User: Which surface of this Escherichia coli phage tail protein does my 65-residue minibinder cover?
Target: GDGYEQRRPTGLNARLKTFQAVFRVTDEPTRRWLDEFLSWHGGYRAFLWRPPKHNRTVRVVCREWSITDNARYSDFSCMMEQVIR
Starting binder: QETFEIDINKIDEKIQKKLEEAFEEIKKDNSKETRERLFKELMKEADGSEDAKYFIEFLFAMLDN

The predicted pose of the binder on its target:
């Protein structure tokens, strides 16, 4: 087992929430810096975040992000998974 | 799964520019003191726009790990 870890989970089968954030951009400068921001963040570290319409923070990891382009705009999709630890 | 969507084009361009500038500053100095100062300034600028506030909160939460 992991003797260093100090947590109280009952197992990996706990149902944890997932969240999707979508940011729609229509201009090239904003697309460029948001792309840089997400790439710079590195993707794997957990952070504390309060989802919209929630009154408490949750600990999440952004598991992946992607960009979907079309002729009029780009949608940045960030997929987050809640973690207990 | 919960989804929230923000149209960045609807956020005031002044706020978007200030966010880009804040990110450039953070890349050079990612101290907690700098992030807290910039967050406070941006949230004050975004008063009156819930979408801008959520965007700022999300970005700064990702930075504060």
């Amino acid at each position: 087992g992991d003797g260093y870890e100090q947590r109280r989970p009952t197992g990996l089968n706990a149902r944890l929430k997932t969240f999707q954030a979508v940011f729609r951009v229509t201009d090239e400068p904003t697309r460029r810096w948001l792309d840089e921001f997400l790439s710079w963040h590195g993707g794997y570290r957990a952070f504390l975040w309060r989802p919209p319409k929630h009154n408490r923070t949750v600990r999440v990891v952004c598991r992946e992000w992607s960009i979907t382009d079309n002729a009029r705009y780009s949608d940045f999709s960030c997929m987050m998974e809640q973690v207990i630890r | 799964q919960e989804t929230f969507e923000i149209d960045i084009n609807k956020i005031d361009e002044k706020i978007q520019k200030k966010l880009e500038e804040a990110f450039e500053e953070i890349k050079k100095d990612n101290s907690k003191e700098t992030r807290e100062r910039l967050f406070k300034e941006l949230m004050k600028e975004a008063d009156g726009s819930e979408d801008a506030k959520y965007f700022i909160e999300f970005l700064f939460a990702m930075l504060d790990n």

Expert: It covers a strand edge, a neighbouring helix and the hydrophobic patch between them. The binder's first strand pairs with the target's backbone from Thr18 to Arg24. Its first helix lies along target Trp33, Phe37 and Trp40, and its third reaches target Phe23, Phe47 and Trp49. All structures and outcomes here come from computation, not experiment. Each variant is compared with the parent sequence, meaning the best design so far.

User: Does the Phe58Ser variant retain, exceed or fall short of the starting design's predicted binding?

Expert: It falls far short. Binder Phe58, in the third helix, sits among target Phe23, Phe47, Trp49, Cys78 and Met80. Serine keeps only the Phe23 contact and a hydrogen bond to Trp49, probably leaving this hydrophobic pocket underfilled. Phe58 stays.

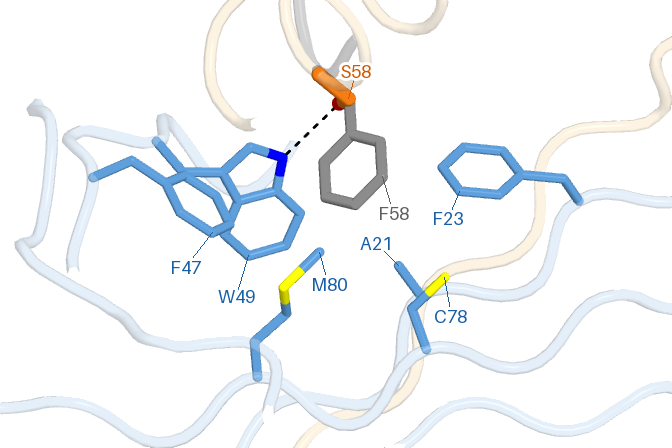
Phe58Ser near target Phe23, Phe47 and Trp49, with the old side chain gray, the new one orange and target residues blue. The close-ups each come from a single predicted structure, whose polar contacts are dashed; a bond that most other predictions lack is treated as absent in the text.

User: Is tighter or looser binding expected after Met62Gln with Leu63Phe?

Expert: Looser, in the prediction. Late in the third helix, binder Met62 touches target Phe37, Leu38, His41 and Phe47. Glutamine loses Leu38 and His41, forming a backbone hydrogen bond with target Arg45 instead, while binder Phe63 adds contact with His41. A polar amide may suit this greasy spot poorly, but the two effects cannot be separated.

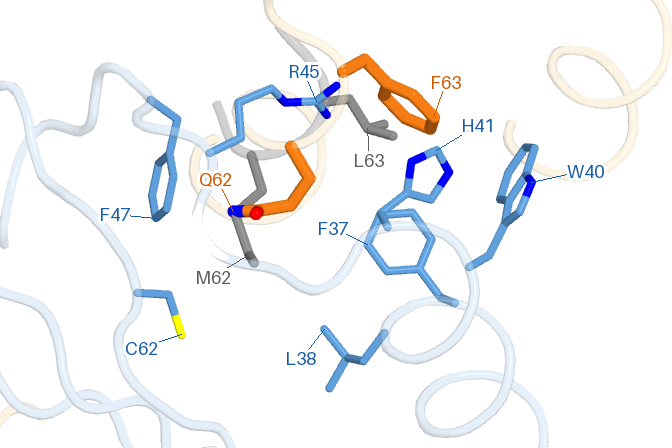
Met62Gln and Leu63Phe beside target Phe37, Leu38, Trp40, His41 and Phe47.

User: What's the verdict on Gln1Leu plus Phe4Tyr?

Expert: Unfavourable, with weaker predicted binding. At the binder's N-terminus, leucine gives up glutamine's hydrogen bond to target Gln20 and most of its packing. In the strand, Tyr4 preserves the backbone pairing and adds a hydrogen bond to target His54. Either mutation could be responsible.

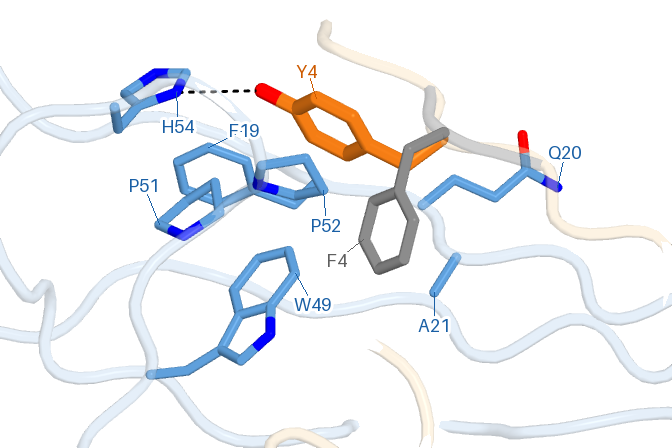
Phe4Tyr among target Phe19, Trp49, Pro51, Pro52 and His54.

User: Does Gln16Arg give better modelled affinity than the parent sequence has?

Expert: Yes, better affinity is predicted. In the first helix, binder Gln16 hydrogen-bonds to target Thr30, whereas arginine forms a salt bridge with target Asp27. Pairing with that acidic loop residue plausibly explains the gain, though a bridge also appears between binder Glu2 and target Lys17. Gln16Arg is carried forward.

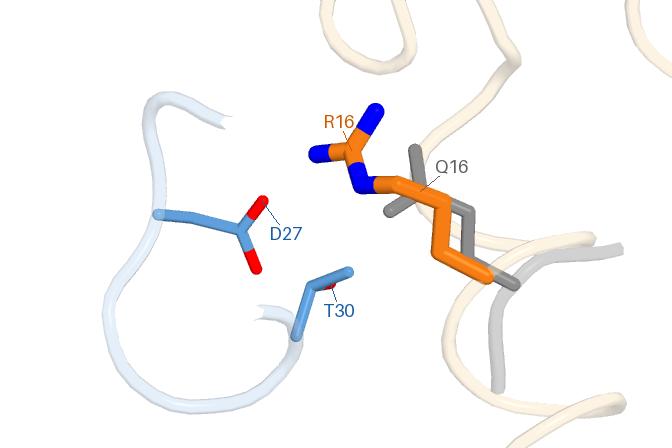
Gln16Arg next to target Asp27 and Thr30.

User: Determine whether predicted binding rises after Phe4Tyr with Asn9Pro.

Expert: No, it falls sharply. Binder Tyr4 lacks the contact with target Phe19 that phenylalanine makes in the current parent. In the loop after the strand, binder Asn9 hydrogen-bonds to target Thr26, while proline makes no lasting contact. Proline's rigid backbone may distort the loop, although its share of the loss is uncertain.

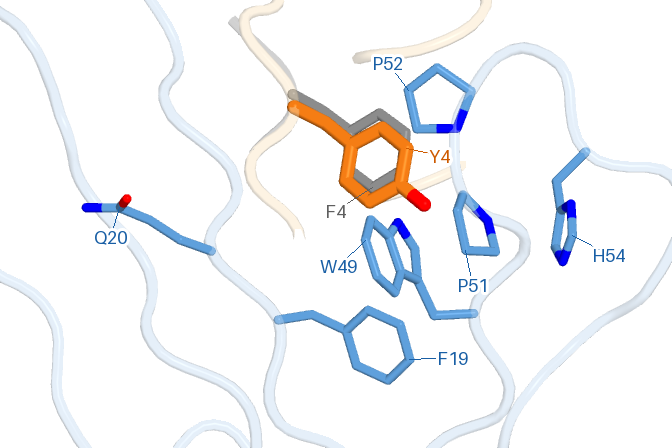
Phe4Tyr with target Phe19, Trp49, Pro51 and Pro52.

User: I'm thinking about Asp7Leu and Ile26Met for the binder. Worth it?

Expert: Probably not; binding is predicted to fall a long way. In the strand, Leu7 rests against target Arg24, which aspartate only grazes. In the first helix, however, Met26 loses most of isoleucine's packing against target Trp40, and binder Asn9 loses its hydrogen bond to target Thr26. Those losses may outweigh the added contact.

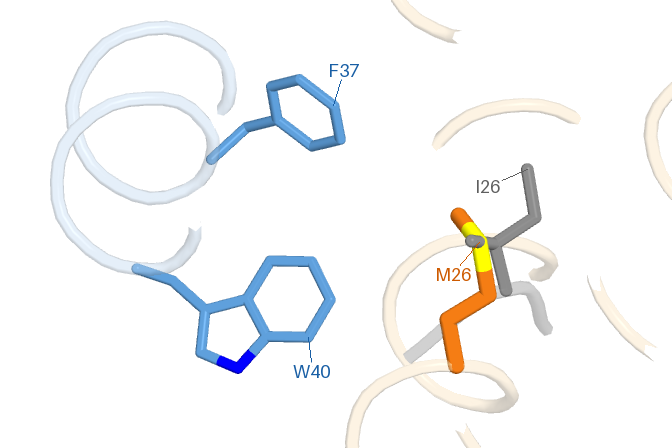
Ile26Met beside target Phe37 and Trp40.

User: Does Arg16Lys retain, exceed or fall short of the parent's computed binding?

Expert: It retains it. Lysine preserves the salt bridge to target Asp27, suggesting that positive charge matters more here than arginine's particular shape. With no clear gain, the parent sequence keeps Arg16.

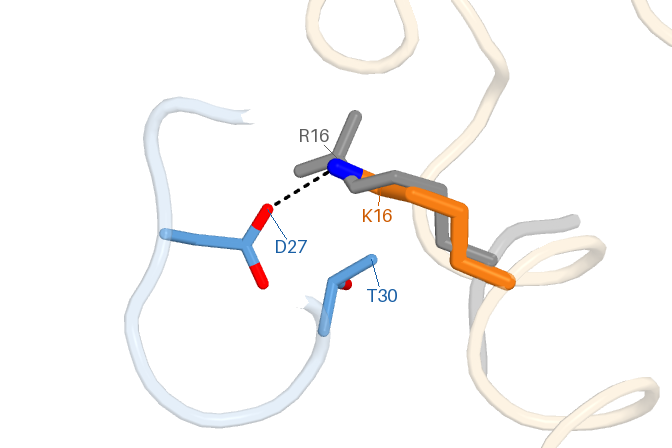
Arg16Lys near target Asp27 and Thr30.

User: Tighter or looser after Phe4His?

Expert: Looser binding is predicted. Histidine maintains the strand pairing and the contacts with target Pro51 and Pro52, but loses target Phe19 and Trp49. Its smaller, more polar ring probably fills this aromatic corner less well.

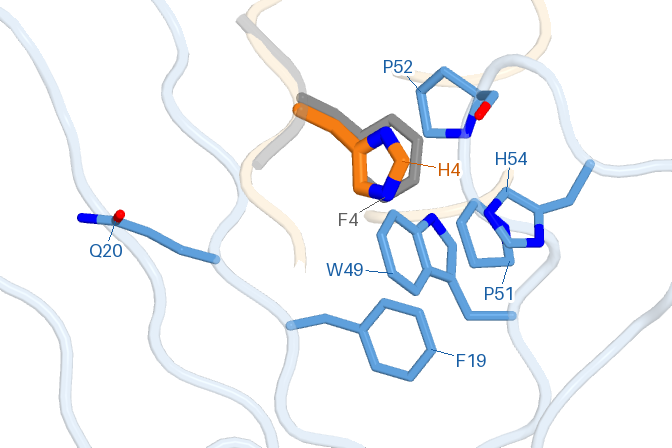
Phe4His among target Phe19, Trp49, Pro51 and Pro52.

User: What's the verdict on Glu5Ile together with Lys27Asn?

Expert: Unfavourable: modelled binding weakens. In the binder's strand, Ile5 leans on target Val22 just as glutamate does. In the first helix, Lys27 lies against target Trp40 and forms a salt bridge with target Glu36, and the short, neutral asparagine does neither. That seems the likelier cause, though it is not isolated.

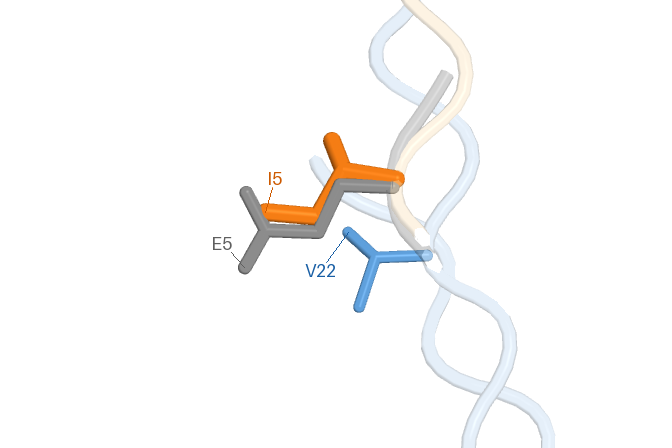
Glu5Ile next to target Val22.

User: Does Phe23Leu in the binder improve on the parent's expected affinity?

Expert: No, predicted affinity is poorer. From the first helix, binder Phe23 spans target Glu36, Phe37 and Trp40, while leucine touches target Trp33 and Phe37. Binder Lys27 and Leu63 also lose Trp40, so the phenyl ring may organise the packing around that tryptophan.

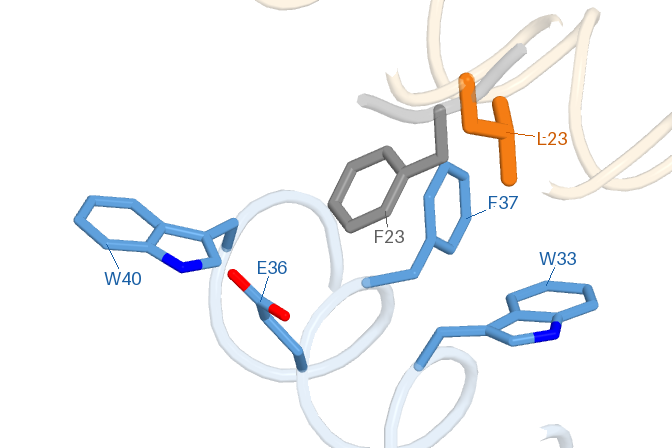
Binder Phe23Leu against target Trp33, Glu36, Phe37 and Trp40.

User: Determine whether computed binding rises after Arg16Asn with Asn65Trp.

Expert: No, it drops steeply. Binder Asn16 loses the salt bridge to target Asp27 and only brushes the surface. At the binder's C-terminus, tryptophan keeps contact with target Arg45 and adds target His41. The missing charge probably contributes, but the bulky tryptophan could carry its own cost.

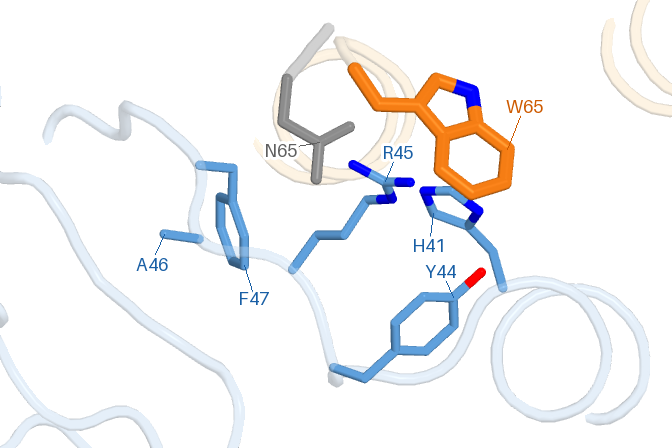
Asn65Trp near target His41, Arg45 and Phe47.

User: Would Phe23Tyr in the binder be worth it?

Expert: Probably not, as binding is expected to weaken. Tyrosine keeps target Phe37 and hydrogen-bonds to target His41, but leaves target Glu36 and Trp40. Binder Lys27 and Leu63 again lose Trp40, as with leucine, which suggests that this packing is worth more than the new hydrogen bond.

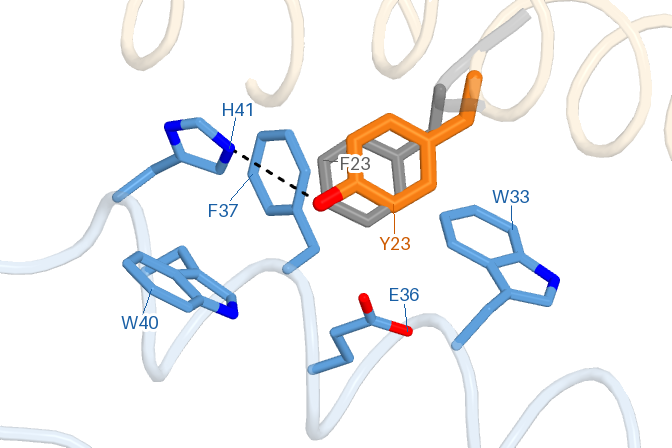
Binder Phe23Tyr with target Glu36, Phe37, Trp40 and His41.

User: Does the Arg16His variant match, exceed or fall short of the parent sequence?

Expert: It falls short in predicted binding. Histidine touches and hydrogen-bonds to target Thr30, but the salt bridge to target Asp27 disappears. Being shorter and mostly uncharged at neutral pH, it is probably a poor substitute for arginine or lysine.

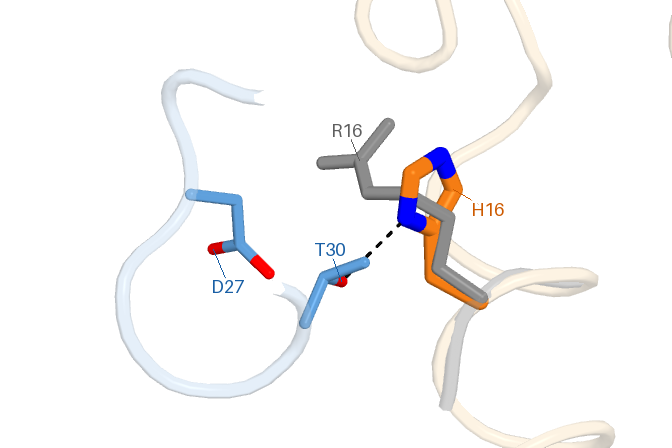
Arg16His beside target Asp27 and Thr30.

User: Tighter or looser with Asn30Val?

Expert: Neither, really; predicted binding is about the same. This position lies in the loop after the binder's first helix, and both side chains only skim target Trp40, so there seems little to gain or lose. Asn30 stays.

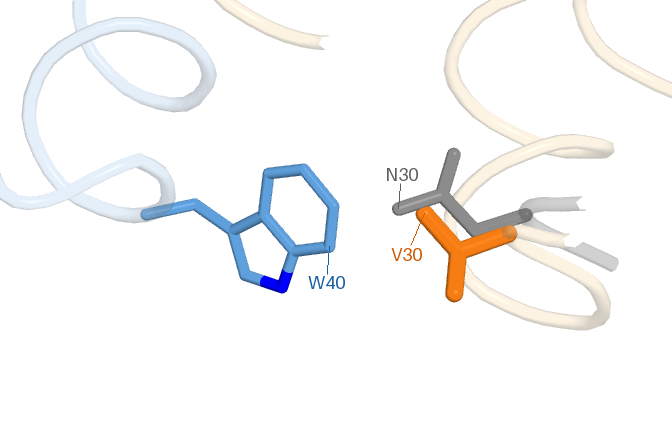
Asn30Val near target Trp40.

User: And the verdict on Arg16Ala plus Phe58Met?

Expert: Very unfavourable, with much weaker computed binding. Alanine cannot form the bridge to target Asp27. Binder Met58 still reaches target Phe23, Trp49 and Met80, but loses Phe47 and Cys78. Both mutations plausibly hurt, given the earlier single changes at these positions, although their shares are unknown.

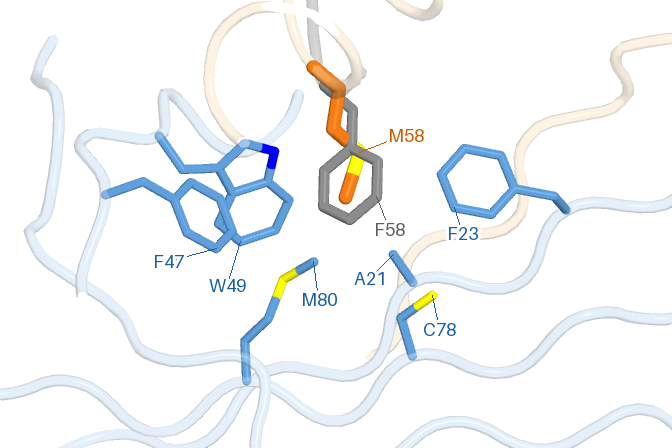
Phe58Met among target Phe23, Phe47, Trp49, Cys78 and Met80.

User: Does Ile8Leu give better predicted affinity than the parent sequence has?

Expert: Yes, modelled affinity improves. Just past the binder's strand, both residues nestle against target Phe23, Arg24 and Val25 and make a backbone hydrogen bond with Arg24. Elsewhere, binder Arg16 gains a hydrogen bond to target Thr30. Leucine's different branching may fit better, but its own contacts don't explain the gain. Ile8Leu joins the parent sequence.

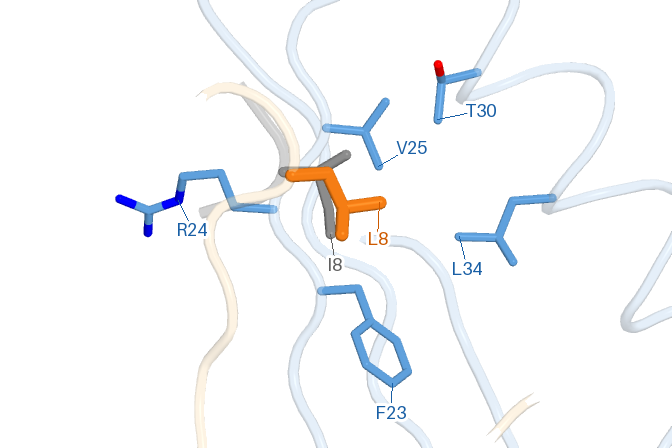
Ile8Leu against target Phe23, Arg24 and Val25.

User: Determine whether modelled binding rises after Asn9Ser with Asn65Gln.

Expert: Yes, it rises. Binder Ser9 still touches target Thr26, though without asparagine's hydrogen bond. Binder Gln65 keeps the packing against target Arg45 and Phe47 and adds hydrogen bonds to the target backbone at His41 and Arg45. Glutamine's extra reach may help, but the credit belongs to the pair, and both are carried forward.

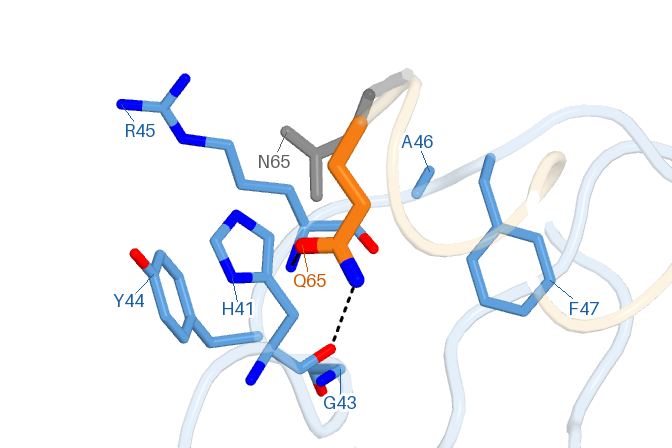
Asn65Gln beside target His41, Arg45 and Phe47.

User: Which design comes out best overall?

Expert: The one combining Ile8Leu, Asn9Ser, Gln16Arg and Asn65Gln. Its predicted binding is far better than the starting design's, and its interface is modelled with confidence.
Final binder: QETFEIDLSKIDEKIRKKLEEAFEEIKKDNSKETRERLFKELMKEADGSEDAKYFIEFLFAMLDQ

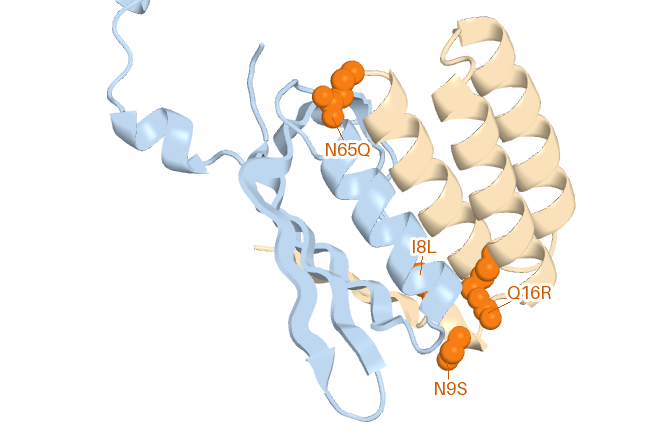
The whole final complex, with the target pale blue, the binder pale orange and the side chains that differ from the start as orange spheres.

User: So what does this target want from a binder?

Expert: The predictions favour a paired strand backed by hydrophobic packing. Phenylalanine is preferred at three binder positions: 4, against target Trp49 and Pro52; 23, against target Phe37 and Trp40; and 58, in the pocket lined by target Phe23, Phe47 and Trp49. Leucine does better than isoleucine at binder position 8, and binder Phe55, Leu59, Met62 and Leu63 complete the nonpolar face.

Around that core, they favour arginine or lysine at binder position 16, opposite target Asp27, and the combination of binder Ser9 and Gln65. Binder Ile26 and Lys27 look worth keeping beside target Trp40 and Glu36, though that evidence comes from double mutations.

They argue against removing the positive charge at 16 and against making any of those three phenylalanines smaller or more polar, even when the replacement offers a new hydrogen bond.